# Nanobody mutations against a PilZ domain-containing protein

The surface this nanobody covers is mostly β-strands and adjoining loops, where aromatic and aliphatic side chains lie among charged ones. It belongs to a PilZ domain-containing protein from Nitrospirota.

Target sequence: MRLRNSPRKYVRYSASIQTDHGAGDGTLFDLSATGCRMQSNAALTPGSYLALHFEVPQAESPLAVEVSVVRWHKDNQFGIEFLRYAEGVRERVSDLIEGRETPVRSNQPVQTEPALDPVAA

Starting nanobody: QVQLQESGGGLVQAGGSLRLSCAASGYTQSVKNMGWYRQAPGKEREFVAAITPNGRTWYADSVKGRFTISRDNAKNTVYLQMNSLKPEDTAVYYCAAVVARFMYSQDVWGQGTQVTVSS

All structures and outcomes here are computed predictions, untested by experiment. Residues are numbered sequentially along each chain, not by an antibody scheme. Each round mutates the running best, initially the starting nanobody.

## Round 1: S to M at position 105

Problem: In CDR3, binder S105 rests against target P46 and hydrogen-bonds to R71 and the backbones of V70 and R71. How does a longer, nonpolar side chain fare?

Solution: It underperforms badly in silico and is dropped. No reliable pose emerges, perhaps because methionine lacks the hydroxyl and needs more room.

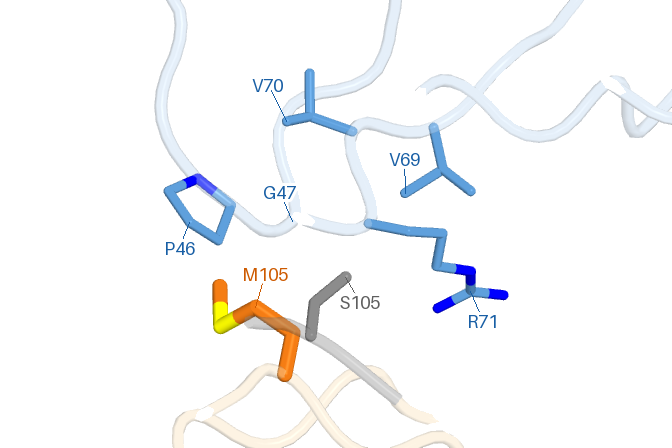
S (gray) to M (orange) at position 105, overlaid on the earlier pose, with target P46, V70 and R71 in blue. These views use one predicted model apiece and draw its polar contacts as dashes; some don't hold up in repeat predictions, and the text doesn't count them.

## Round 2: S to D at position 105

Problem: Binder S105 hydrogen-bonds to the positively charged target R71. What does a negative charge do here?

Solution: The mutation is predicted to weaken binding greatly, and S105 stays. The binder has no dependable placement. Aspartate cannot donate a hydrogen bond as serine does, which may outweigh any attraction to R71.

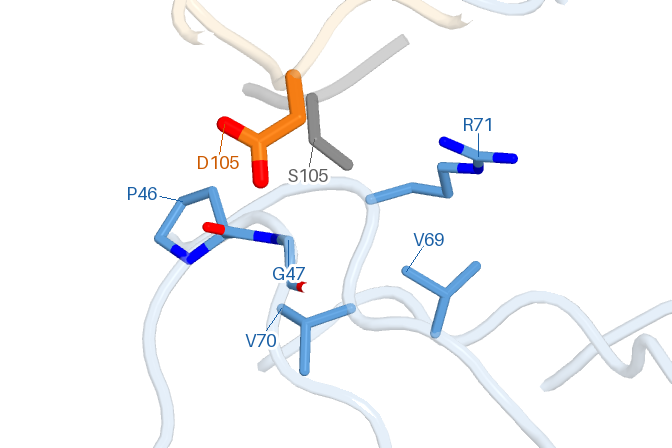
S to D at position 105, overlaid on the earlier pose, near target P46, V70 and R71.

## Round 3: D to N at position 107

Problem: Binder D107, in CDR3, forms a salt bridge with target R71 but lies near the like-charged E81. What follows from neutralizing it?

Solution: The modelled interaction gets much weaker, so D107 remains. The pose becomes uncertain, suggesting that the salt bridge is worth more than relief from repulsion.

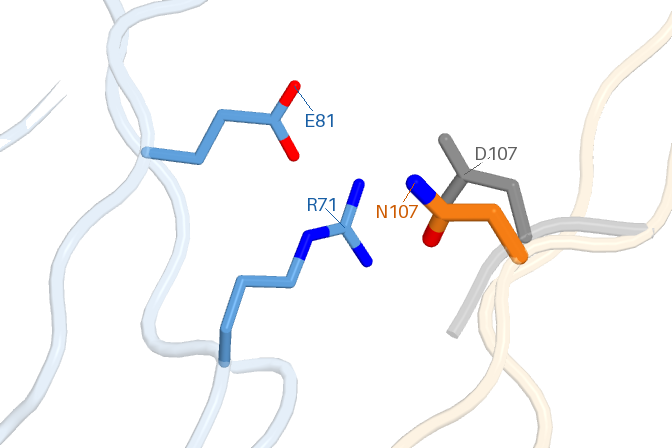
D to N at position 107, overlaid on the earlier pose, with target R71 and E81.

## Round 4: S to G at position 105

Problem: Binder S105 sits among target P46, V70 and R71. What if its side chain is removed?

Solution: Glycine is computed to be highly unfavorable and is discarded. No convincing pose is found. Glycine cannot crowd anything, so the lost hydroxyl or added flexibility is the likelier cause.

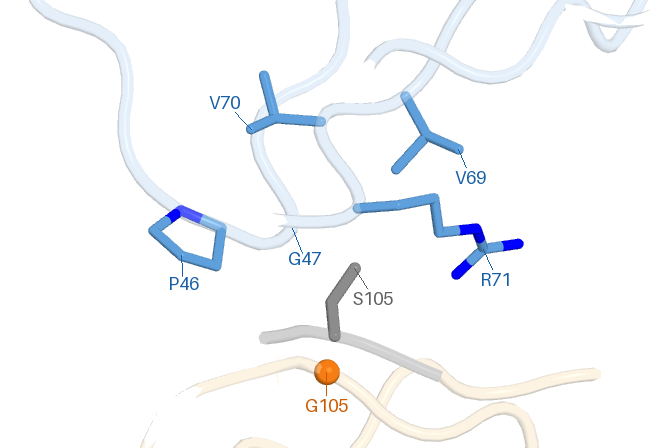
S to G at position 105, overlaid on the earlier pose, beside target P46, V70 and R71.

## Round 5: R to M at position 56

Problem: In CDR2, binder R56 hydrogen-bonds to the backbone of target T19 and leans on D20. How does uncharged methionine compare?

Solution: Predicted binding is about the same, and the running best stands. M56 loses the hydrogen bond but still touches D20, while binder D61 gains a salt bridge with target R84 and some other framework contacts lapse. The arginine's charge appears dispensable.

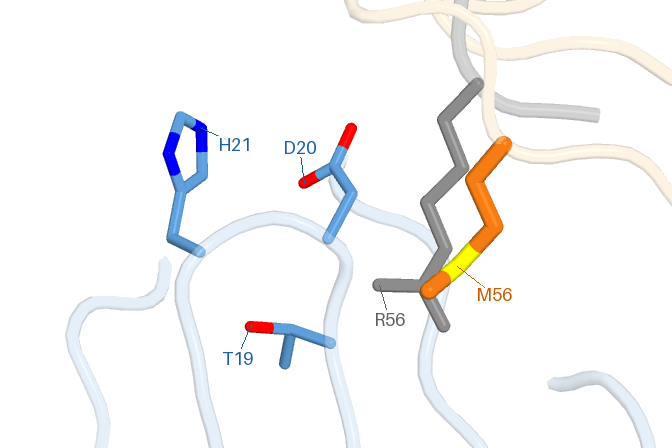
R to M at position 56, with target T19, D20 and H21.

## Round 6: W to R at position 58

Problem: Binder W58, in CDR2, lies against target Y49, L50 and V67. What happens with arginine there?

Solution: This variant heavily underperforms the running best in silico and is set aside. It cannot be placed with confidence, plausibly because a flexible, charged side chain covers this hydrophobic patch poorly compared with a broad ring.

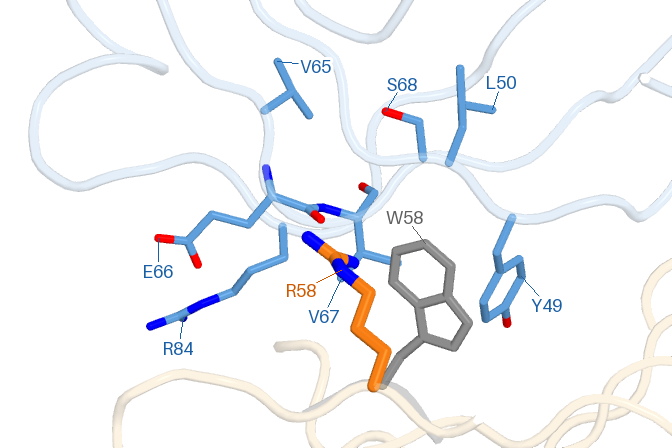
W to R at position 58, overlaid on the earlier pose, with target Y49, L50 and V67.

## Round 7: R to L at position 56, Y to G at position 104

Problem: Binder R56 contacts target T19 and D20, while Y104 in CDR3 rests on target W72. How do leucine and glycine do together?

Solution: The pair is predicted to weaken binding sharply, and neither is kept. No trustworthy pose remains. Since position 56 tolerates methionine, suspicion falls on the lost aromatic contact with W72, though neither mutation is tested alone.

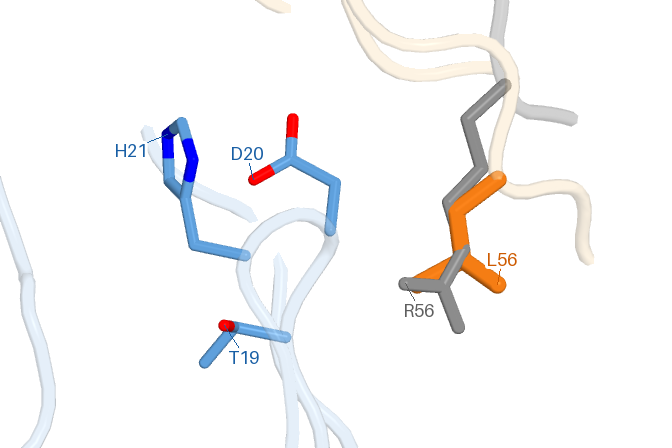
R to L at position 56, with target T19, D20 and H21.

## Round 8: A to Y at position 100

Problem: Binder A100, in CDR3, only grazes target P46. What does an aromatic ring change?

Solution: The modelled interaction is essentially unchanged, and the mutation is not adopted. Y100 settles against P46 and binder W58 gains a hydrogen bond to target D20, but these additions bring no evident benefit.

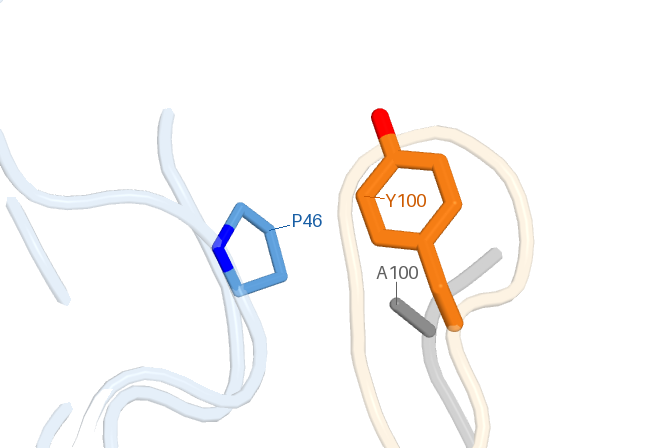
A to Y at position 100, with target P46.

## Round 9: S to Y at position 105

Problem: Binder S105 hydrogen-bonds to target V70 and R71. How does tyrosine, which also carries a hydroxyl, perform?

Solution: It is computed to be strongly unfavorable, leaving serine in place. The pose is unresolved. The ring probably needs too much space and holds its hydroxyl beyond serine's partners.

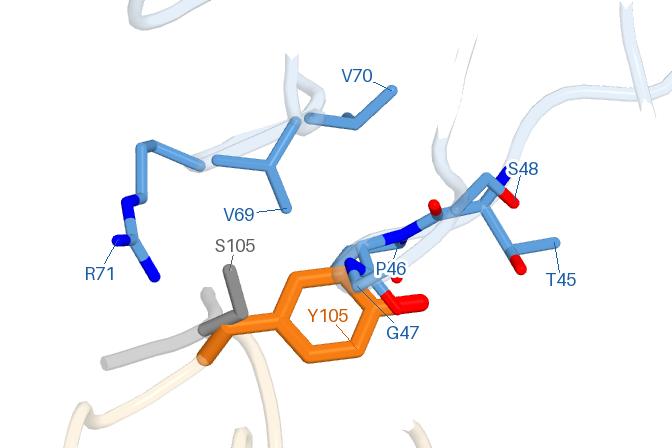
S to Y at position 105, overlaid on the earlier pose, with target P46, V70 and R71.

## Round 10: F to M at position 102, S to W at position 105

Problem: In CDR3, binder F102 brushes target P46, while S105 contacts P46, V70 and R71. What do methionine and tryptophan bring?

Solution: The modelled interaction gets far weaker, and both are dropped. No reliable arrangement emerges. The other mutations at position 105 point to the loss of serine, although methionine's share is unknown.

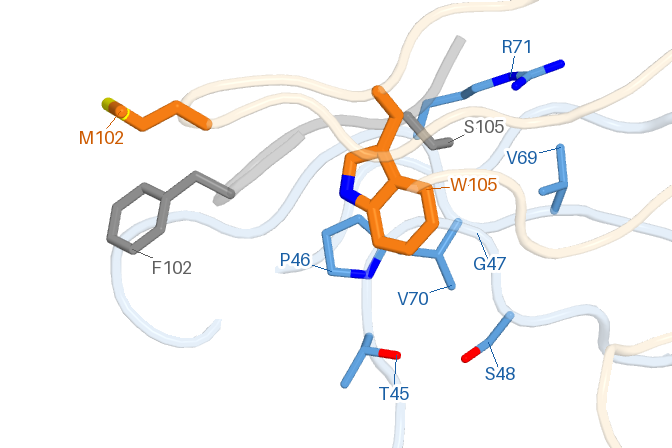
F to M at position 102 and S to W at position 105, overlaid on the earlier pose, with target P46, V70 and R71.

## Round 11: V to I at position 31

Problem: Binder V31, in CDR1, has no lasting contact with the target. What does one more carbon do?

Solution: Isoleucine outperforms valine in silico, and this variant becomes the running best. I31 makes no consistent contact either, but neighboring K32 now hydrogen-bonds to target T45 and touches G47. Binder W58 gains a hydrogen bond to target D20, while binder F47 leaves target R84. The effect is probably indirect, perhaps through the shape of CDR1.

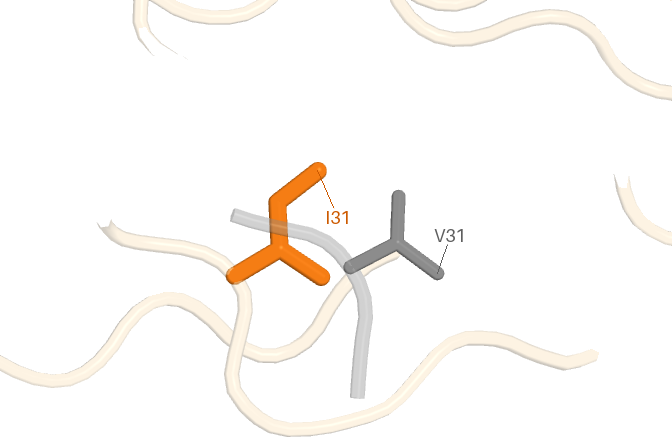
V to I at position 31, with no target residue near enough to draw.

## Round 12: F to G at position 102, Q to Y at position 106

Problem: These binder CDR3 residues make only glancing contacts, F102 with target P46 and Q106 with target R71. What comes of removing one ring and adding another?

Solution: Together they are predicted to strengthen binding, and both join the running best. G102 still skims P46, and Y106 skims target R71 and A120. These contacts do not explain the gain, and neither mutation can be credited alone.

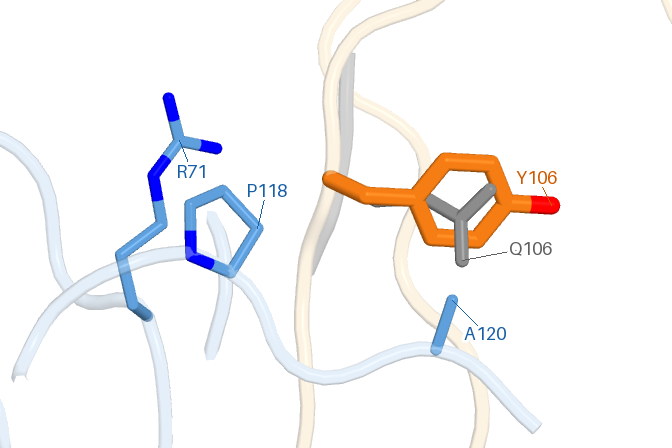
Q to Y at position 106, with target R71, P118 and A120.

## Round 13: N to K at position 54, D to Q at position 107

Problem: Binder N54, in CDR2, lightly touches target D20, and binder D107 pairs with target R71. How do lysine and glutamine compare?

Solution: The variant underperforms by a wide margin in silico and is discarded. K54 finds no stable partner, Q107 hardly reaches R71, and binder K32 loses its bond to target T45. The missing salt bridge is the likely cause, as in round 3, though lysine may contribute.

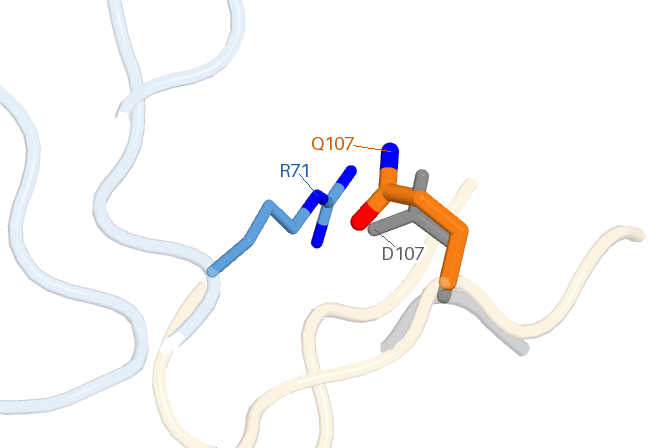
D to Q at position 107, with target R71.

## Round 14: M to G at position 103, Y to S at position 106

Problem: Binder M103 lies against target H73, and their backbones share a hydrogen bond. Binder Y106 grazes target R71 and A120. What if both CDR3 residues shrink?

Solution: Predicted binding holds about level, so the running best is retained. G103 keeps the backbone bond without the packing, S106 still brushes R71, and binder A100 now presses on target P46. Neither large side chain seems essential.

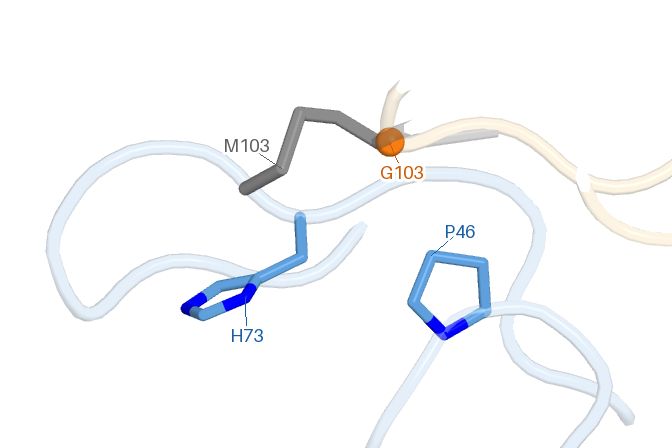
M to G at position 103, with target P46 and H73.

## Round 15: T to I at position 52

Problem: Binder T52, in CDR2, sits against target D20. How does a nonpolar, branched replacement fare?

Solution: The mutation is computed to be unfavorable, and T52 stays. I52 still meets D20, but binder W58 loses contact with target A51. A larger, greasier group may suit the acidic neighbor less well and disturb nearby packing.

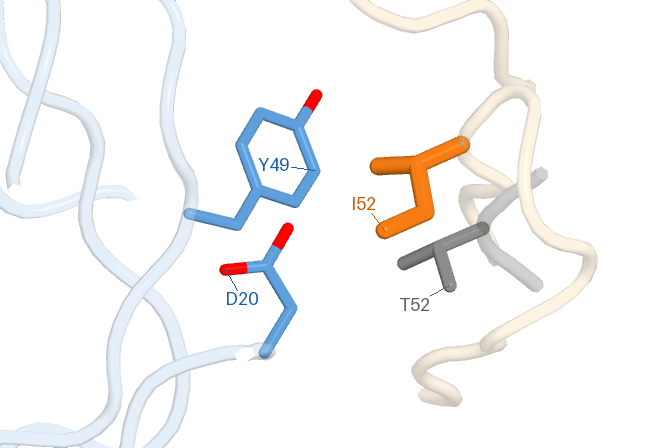
T to I at position 52, with target D20 and Y49.

## Round 16: A to V at position 100

Problem: Binder A100 makes only marginal contact with target P46. What does a small, branched side chain do?

Solution: The modelled interaction gets stronger, and valine is carried forward. V100 nestles against P46. Binder K32 gains a hydrogen bond to target S48, F47 a backbone hydrogen bond to target R84, and T52 contact with target Y49. Meanwhile, binder R56 releases target T19, and V98 leaves target G47 and Y49. Tyrosine also reaches P46 without benefit, so valine's compact shape may matter, though the two are tested in different backgrounds.

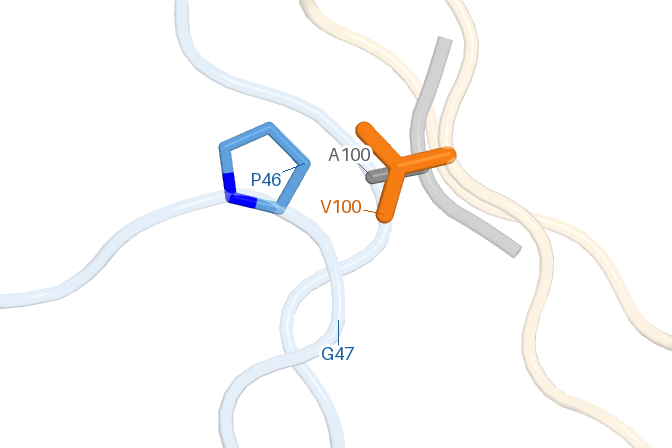
A to V at position 100, with target P46 and G47.

## The resulting design

The overall best comes from round 16 and far outperforms the starting nanobody in silico, with a confidently predicted interface. It carries V to I at position 31, A to V at position 100, F to G at position 102 and Q to Y at position 106.

Final nanobody: QVQLQESGGGLVQAGGSLRLSCAASGYTQSIKNMGWYRQAPGKEREFVAAITPNGRTWYADSVKGRFTISRDNAKNTVYLQMNSLKPEDTAVYYCAAVVVRGMYSYDVWGQGTQVTVSS

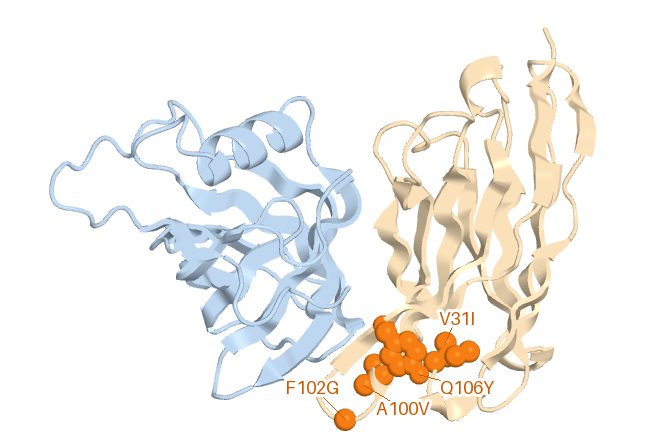
The whole final complex, with the target pale blue, the binder pale orange and side chains that differ from the start as orange spheres.

## What this target wants from a binder

The predictions favor a CDR3 anchored at target R71 by a small, hydrogen-bonding serine at position 105 and a negatively charged aspartate at 107. They favor aromatic cover from binder W58 over target Y49, L50 and V67 and, less certainly, from binder Y104 against target W72. Compact valine at 100 suits target P46, while isoleucine at 31 and the pairing of G102 with Y106 seem to help indirectly.

Binder positions 56, 103 and 106 show some latitude. The predictions argue against replacing S105, neutralizing D107, putting arginine at 58 or exchanging the polar T52 for isoleucine.